The target was a bacterial thiamin/hydroxymethyl pyrimidine-binding YkoF putative domain-containing protein.

Target sequence: MISCQVALYPLATKEFDQVIVEALDAVKPLKEEGLTIEVGSMSTIFKGPDDLVWKAVRLLFDTAKQNGQQIVLNTQISNECGCDL

Starting minibinder sequence: HRFSVEAVMRAMAEEKAAILLQAADAGPGERRQKLLQLIASEQLVNTLRRFSRRSSTVSAADLLGLVDRLPEADRPFLREFVRGALARVRAQ

Backbone model:
Amino acid sequence: MISCQVALYPLATKEFDQVIVEALDAVKPLKEEGLTIEVGSMSTIFKGPDDLVWKAVRLLFDTAKQNGQQIVLNTQISNECGCDL
Amino acid sequence: HRFSVEAVMRAMAEEKAAILLQAADAGPGERRQKLLQLIASEQLVNTLRRFSRRSSTVSAADLLGLVDRLPEADRPFLREFVRGALARVRAQ
């Protein structure tokens, strides 16, 4: 079990909300596989089995990168306690 | 004067959105500076989230105290970020 705080920063578009929403929507189906998603104002926390959390991070990044968007994904990853980052 | 932590966090999200809008209009060097500001603001939001476990309200002095727990290089920006967030809270 690990946790990953993600902050997705689309740097070259004023439509950054849409980029973030679409990327998060792409990850939501992983909740059926046991992923916990805690959505904050400008960041999100994924918790779950190691491989599932890494899959979620990769899917988030790949979805946000679509259509040539310039993005940065800031992450903090922990195996200690997934409660607080 | 004490502010709702929830209201401050919403205002901080609005300040981060303003930084993102500035980055969209910036050249490469300024865009990198905006990225560093976003990362620093994230660290402050996380620190405020930890503070909120013990109190649902926060003062301006509390917020500046949280800034002082973060890297010195980021503190001038983070103080301005706090001021911006509190101005948004007061305007509501």
């Amino acid at each position: 079990m690990i946790s990953c705080q993600v902050a997705l920063y689309p740097l070259a578009t004023k439509e950054f909300d849409q980029v973030i929403v679409e990327a998060l929507d792409a990850v939501k189906p992983l909740k059926e596989e046991g992923l916990t998603i805690e959505v904050g104002s400008m960041s999100t926390i994924f918790k779950g089995p190691d491989d599932l959390v890494w899959k979620a991070v990769r899917l988030l990044f790949d979805t946000a990168k679509q259509n040539g968007q310039q993005i940065v994904l800031n992450t903090q990853i922990s195996n200690e306690c997934g409660c607080d980052l | 004067h004490r502010f709702s932590v929830e209201a401050v966090m919403r205002a901080m999200a609005e300040e981060k959105a303003a930084i993102l809008l500035q980055a969209a209009d910036a050249g490469p060097g300024e865009r990198r500076q905006k990225l560093l500001q976003l990362i620093a603001s994230e660290q402050l939001v996380n620190t405020l989230r930890r503070f909120s476990r013990r109190s649902s309200t926060v003062s301006a002095a509390d917020l500046l105290g949280l800034v002082d727990r973060l890297p010195e290089a980021d503190r001038p920006f983070l103080r301005e970020f706090v001021r911006g967030a509190l101005a948004r809270v007061r305007a509501q």

Every structure here, and every gain, loss or lack of change, was computed rather than measured.

The first design changed binder glutamate 42 to glutamine, and predicted affinity was higher. On helix 2, the glutamate had hydrogen-bonded to target Gln5 and Tyr9, which the glutamine only grazed. Removing a charge from the interface may have been worth more than those bonds. Gln42 was carried forward.

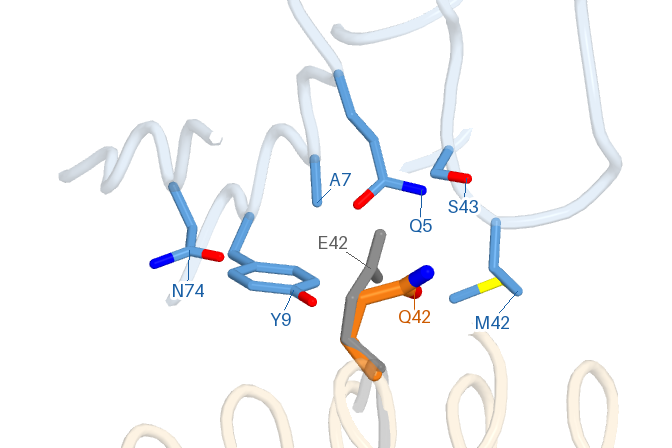
Glutamate 42 to glutamine, with the old side chain gray, the new one orange, and target residues, including Gln5 and Tyr9, blue. Here and below, any dashes link polar atoms that lie close in one sampled model; the description keeps to bonds found in a majority of the models.

Alanine 24 to glycine, together with leucine 35 to methionine, was predicted to be damaging. Position 35 still rested against target Val72, but position 24, on helix 1, lost its backbone hydrogen bond to target Leu11. Glycine's flexibility may have loosened that stretch. Neither substitution was kept.

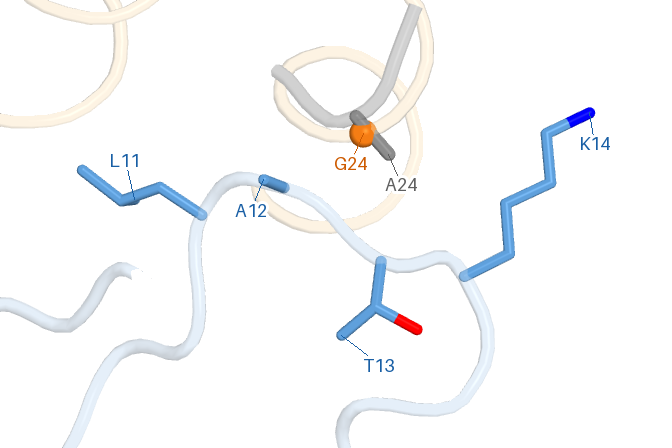
Alanine 24 to glycine, beside target Leu11 through Lys14.

With lysine 16 to tyrosine, predicted affinity was much lower than for the best design so far. This helix 1 lysine had hydrogen-bonded to target Tyr9 and leaned on target Met42. The variant could not be placed reliably on the target, so crowding by the ring was only a guess.

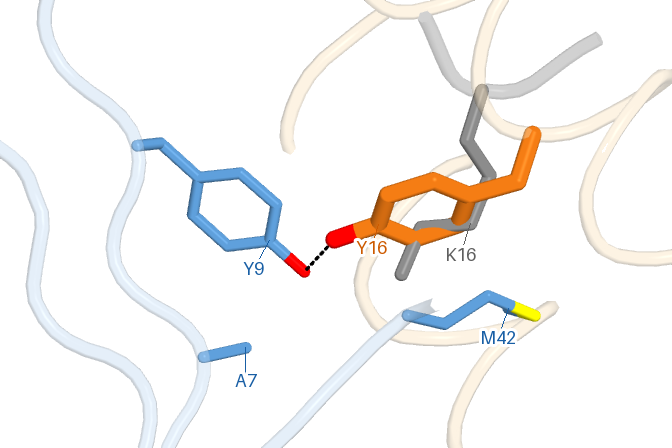
Lysine 16 to tyrosine, near target Tyr9 and Met42.

Alanine 17 to lysine was predicted to be advantageous. The alanine had touched only target Phe16, whereas the lysine also reached target Met42. Its long hydrocarbon stem probably covered more of this nonpolar surface. Lys17 joined Gln42 in the best design so far.

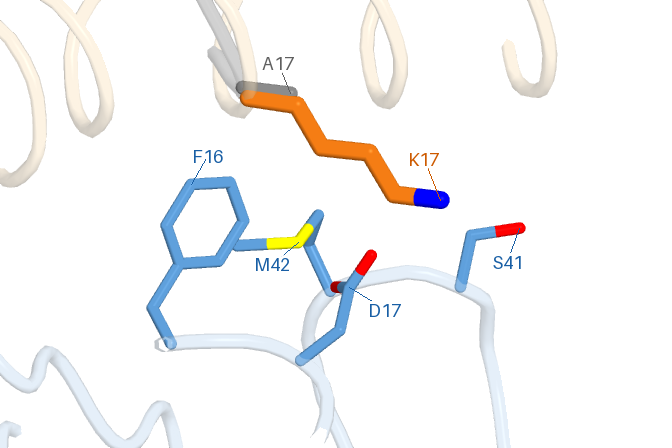
Alanine 17 to lysine, with target Phe16, Asp17 and Met42.

Changing arginine 50 to isoleucine on helix 2 lowered predicted affinity. The arginine had hydrogen-bonded to the backbone of target Asp84. Isoleucine, shorter and nonpolar, found no lasting partner, and a new contact between binder Arg49 and target Leu85 apparently did not compensate.

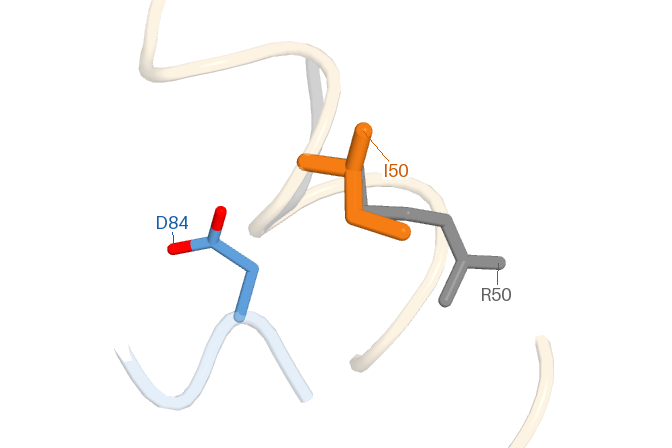
Arginine 50 to isoleucine, near target Asp84.

The next design combined leucine 38 to phenylalanine with arginine 50 to histidine, and was predicted to be severely damaging. The leucine had lain against target Tyr9, and the arginine had bonded to target Asp84. No trustworthy model of the complex emerged, and neither substitution could be singled out.

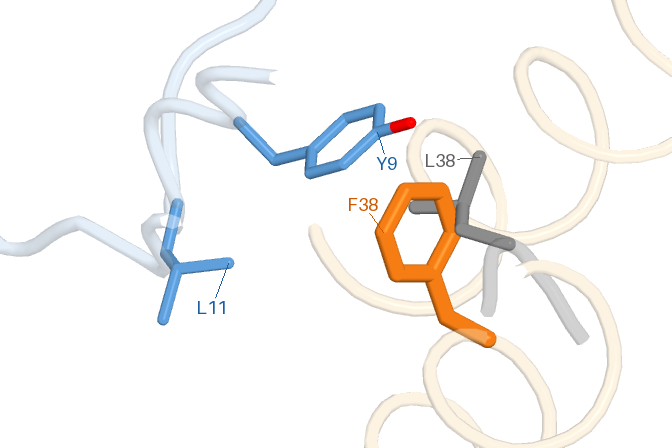
Leucine 38 to phenylalanine, beside target Tyr9 and Leu11.

Leucine 20 to phenylalanine gave a much lower predicted affinity. From helix 1, the ring still met target Leu11 and Phe16 but traded target Pro10 for Tyr9. Binder Lys16 let go of that tyrosine, and binder Lys17 left target Met42. Despite some new contacts, the added bulk seemed to disturb its neighbors.

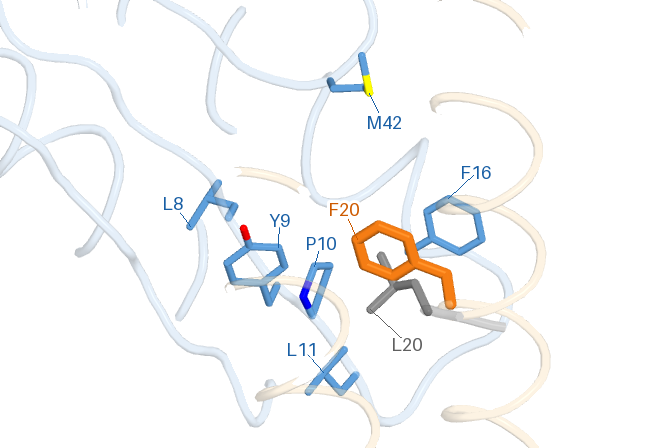
Leucine 20 to phenylalanine, among target Tyr9, Pro10, Leu11 and Phe16.

For leucine 21 to arginine with valine 45 to alanine, predicted affinity was much higher. Position 21 stayed on target Phe16 but left target Lys14, while Ala45 settled against target Met42, where valine had made no stable contact. Binder Met9 and Ala13 now engaged target Ser41, and binder Lys16 switched its hydrogen bond from target Tyr9 to the Met42 backbone. The smaller alanine may have let that target loop approach, although the two effects were not separated. Both substitutions were carried forward.

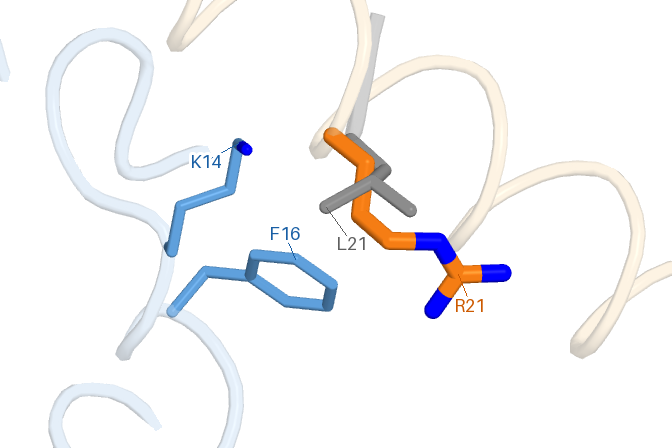
Leucine 21 to arginine, with target Lys14 and Phe16.

Alanine 24 to isoleucine was predicted to be damaging. Isoleucine touched target Leu11, Lys14 and Phe16, but the hydrogen bonds from binder positions 24 and 31 to the Leu11 backbone disappeared. The branched side chain probably held this loop too far away.

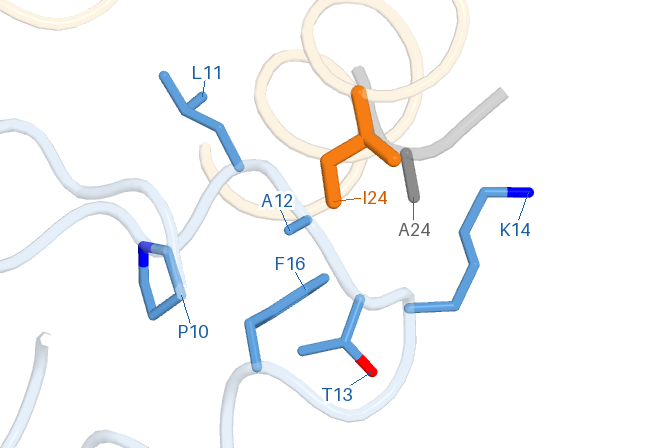
Alanine 24 to isoleucine, beside target Leu11, Lys14 and Phe16.

Arginine 50 to histidine, this time alone, was predicted to be tolerated. By now the arginine only brushed target Asp84 and Leu85, so there was presumably little to lose, and histidine rested against Asp84. With no clear gain, the arginine stayed.

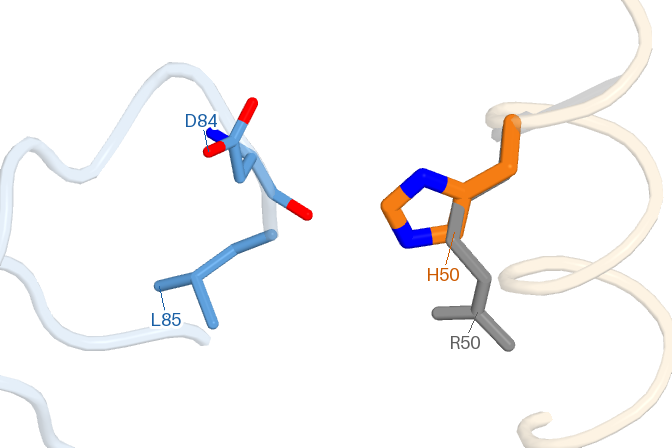
Arginine 50 to histidine, near target Asp84 and Leu85.

Pairing alanine 24 to serine with arginine 31 to lysine left predicted affinity about the same. Serine gave up the backbone bond to target Leu11 but hydrogen-bonded to target Lys14. The new lysine, on helix 2, preserved arginine's bond to the Leu11 backbone, though it merely touched target Gln70 instead of bonding to it. These exchanges may have balanced, and the pair was not adopted.

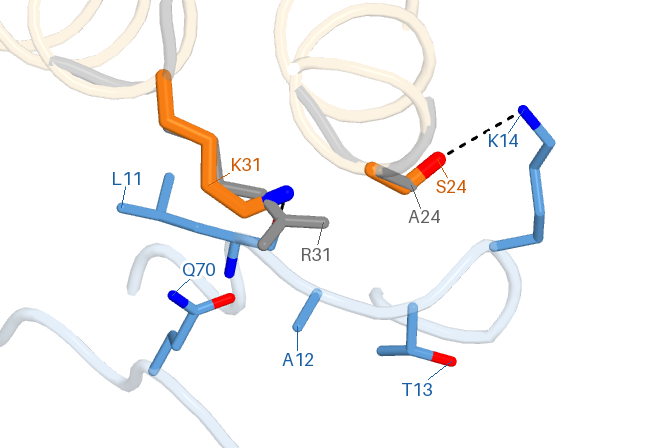
Alanine 24 to serine and arginine 31 to lysine, with target Leu11, Lys14 and Gln70.

Predicted affinity was far lower after changing asparagine 46 to histidine. The asparagine had hydrogen-bonded to Gln5 on a target strand, whereas histidine lay against target Leu85. The bond between binder Met9 and target Ser41 also went. A compact amide seemed better matched to this polar spot.

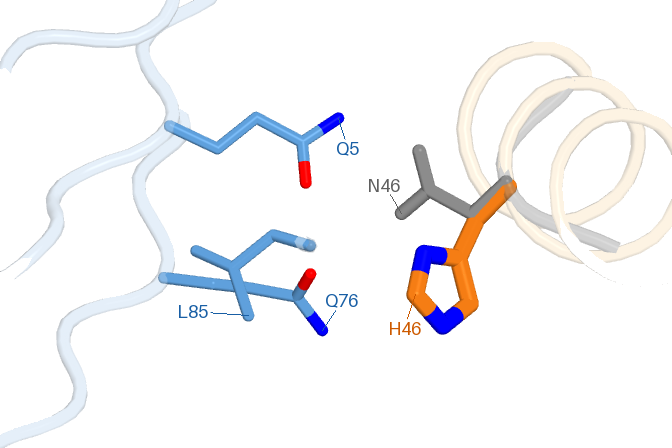
Asparagine 46 to histidine, near target Gln5, Gln76 and Leu85.

On its own, leucine 35 to methionine was predicted to be tolerated, though it was not kept. Methionine lost target Tyr9 but remained on target Val72. This suggested that glycine 24 had caused the earlier pair's decline, although the surrounding design had since changed.

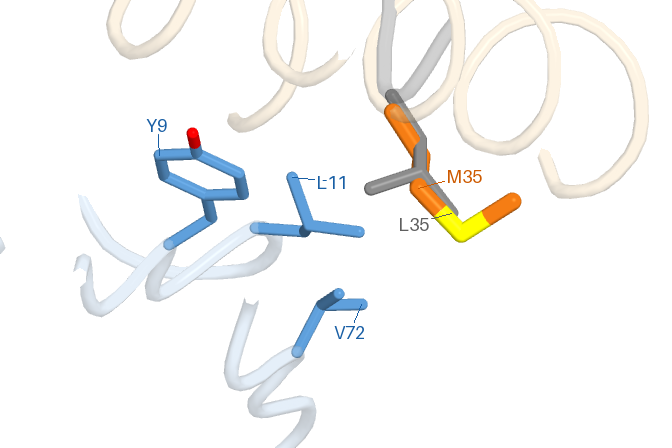
Leucine 35 to methionine, beside target Tyr9 and Val72.

Leucine 35 to isoleucine plus alanine 45 to leucine made predicted affinity much lower. Ile35 held target Val72 and exchanged target Tyr9 for Leu11. Leu45 lost alanine's contact with target Met42, and binder Met9 and Lys16 lost their hydrogen bonds to the same loop. Bulk at position 45 was a plausible cause, but it was not isolated here.

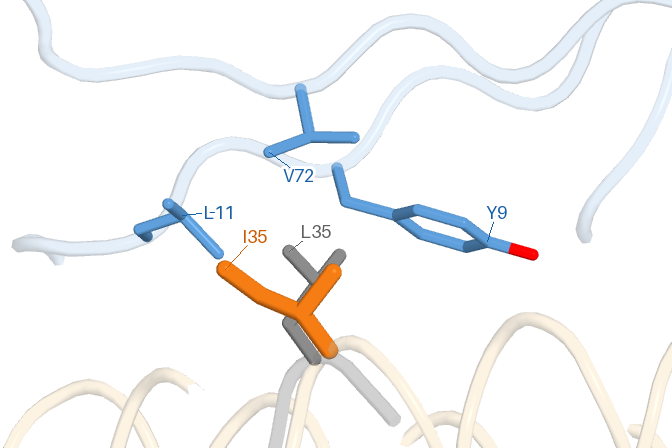
Leucine 35 to isoleucine, with target Tyr9, Leu11 and Val72.

A design carrying arginine 31 to leucine and leucine 38 to glutamate was predicted to be highly damaging. Leu31 still touched target Leu11 but could not replace arginine's hydrogen bonds, and binder Ala24 lost its backbone bond too. Glu38 scarcely reached target Tyr9. Either the lost polar anchor or a charge facing that ring could have been responsible.

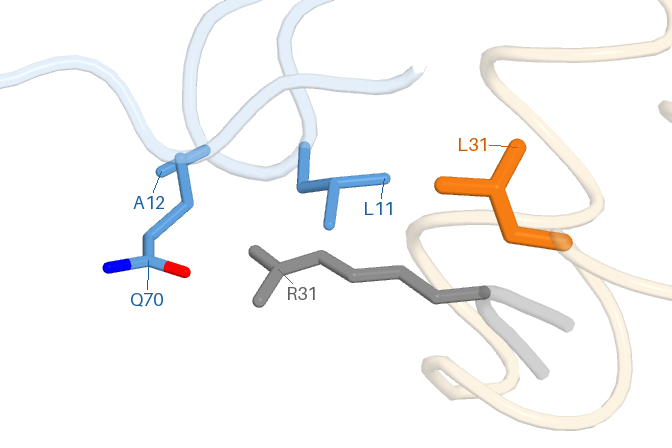
Arginine 31 to leucine, near target Leu11, Ala12 and Gln70.

When alanine 45 to valine accompanied arginine 50 to tryptophan, predicted affinity was far lower. Neither new side chain held on to the target. Alanine's contact with target Met42 vanished, along with the binder's hydrogen bonds to target Ser41 and Met42. This again suggested limited room at position 45, though tryptophan may have contributed.

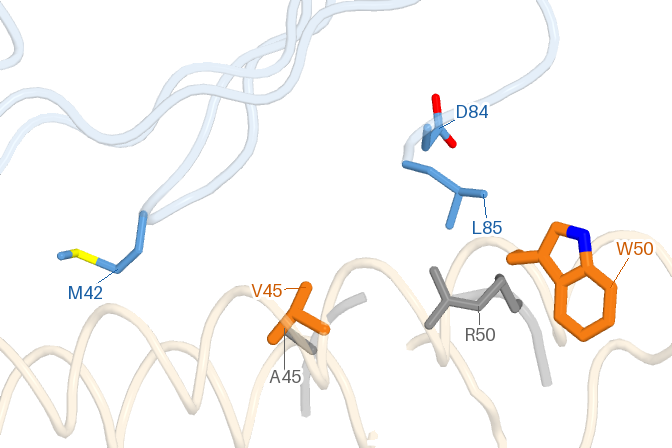
Alanine 45 to valine and arginine 50 to tryptophan, with target Met42, Asp84 and Leu85.

Arginine 49 to threonine left predicted affinity essentially unchanged. Neither side chain engaged the target consistently from this part of helix 2, which probably explained the indifference, even though binder Arg21 slipped off target Phe16. Arg49 was retained.

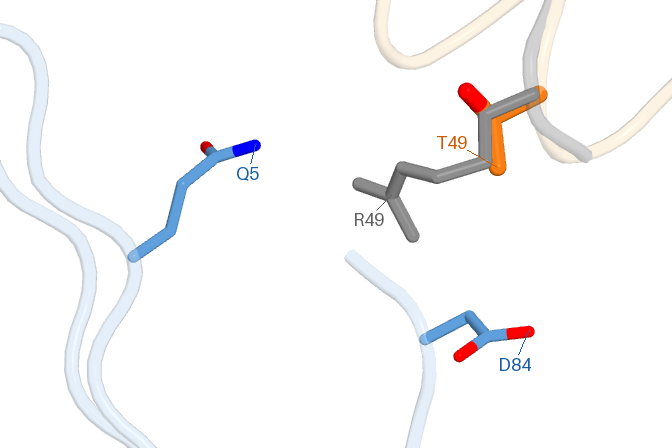
Arginine 49 to threonine, near target Gln5 and Asp84.

Alanine 45 to methionine was predicted to be strongly damaging. The longer side chain met target Ser41 instead of Met42. Binder Met9 lost its bond to that serine, and binder Arg31 its bond to target Leu11. As a single substitution, this gave the clearest support for needing a small residue here.

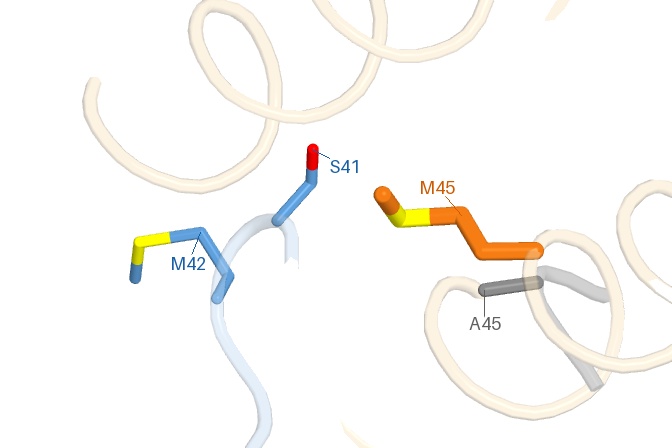
Alanine 45 to methionine, beside target Ser41 and Met42.

With methionine 12 to isoleucine, on helix 1, predicted affinity was lower. The methionine had only skimmed target Met42 and isoleucine had no persistent partner, so local contacts explained little. Binder Leu20, Ala23 and Leu35 lost contact with target Pro10, Leu11 and Tyr9 respectively, hinting at a wider shift.

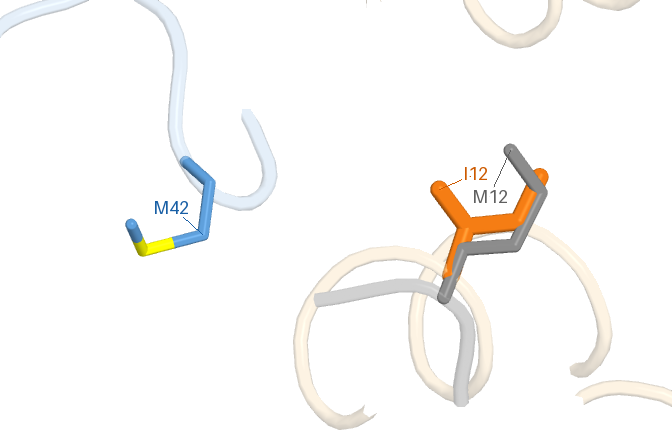
Methionine 12 to isoleucine, near target Met42.

The best design overall combined alanine 17 to lysine, leucine 21 to arginine, glutamate 42 to glutamine and valine 45 to alanine. Its predicted affinity was much higher than that of the start, and its interface was modelled with confidence.

Final sequence: HRFSVEAVMRAMAEEKKAILRQAADAGPGERRQKLLQLIASQQLANTLRRFSRRSSTVSAADLLGLVDRLPEADRPFLREFVRGALARVRAQ

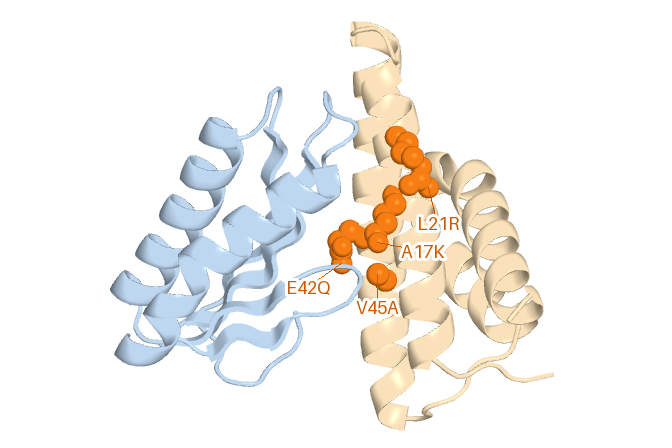
The final complex, with the target pale blue, the binder pale orange, and side chains that differ from the start as orange spheres.

Taken together, the predictions favored two binder helices fitting closely against the target. Around target Tyr9, Phe16 and Val72, they favored leucines at binder positions 20, 35 and 38, with methionine acceptable at 35. The target's Leu11 loop suited a small residue at binder position 24, alanine or possibly serine, and a long, positive hydrogen-bond donor at 31. Near target Met42, the preferred binder residues were Met12, Lys16, a neutral Gln42 and a small Ala45. Binder Asn46 supplied an amide for target Gln5, while the long side chains of binder Lys17 and Arg21 covered target Phe16, with Lys17 also forming a salt bridge to target Asp17.

Binder positions 49 and 50 allowed some variation, though isoleucine at 50 was unfavorable while the arginine there still made a hydrogen bond. Above all, the predictions argued against aromatic rings at 16, 20 and 46, bulk at 24 and 45, and giving up hydrogen bonds to the target's loops in exchange for more nonpolar contact.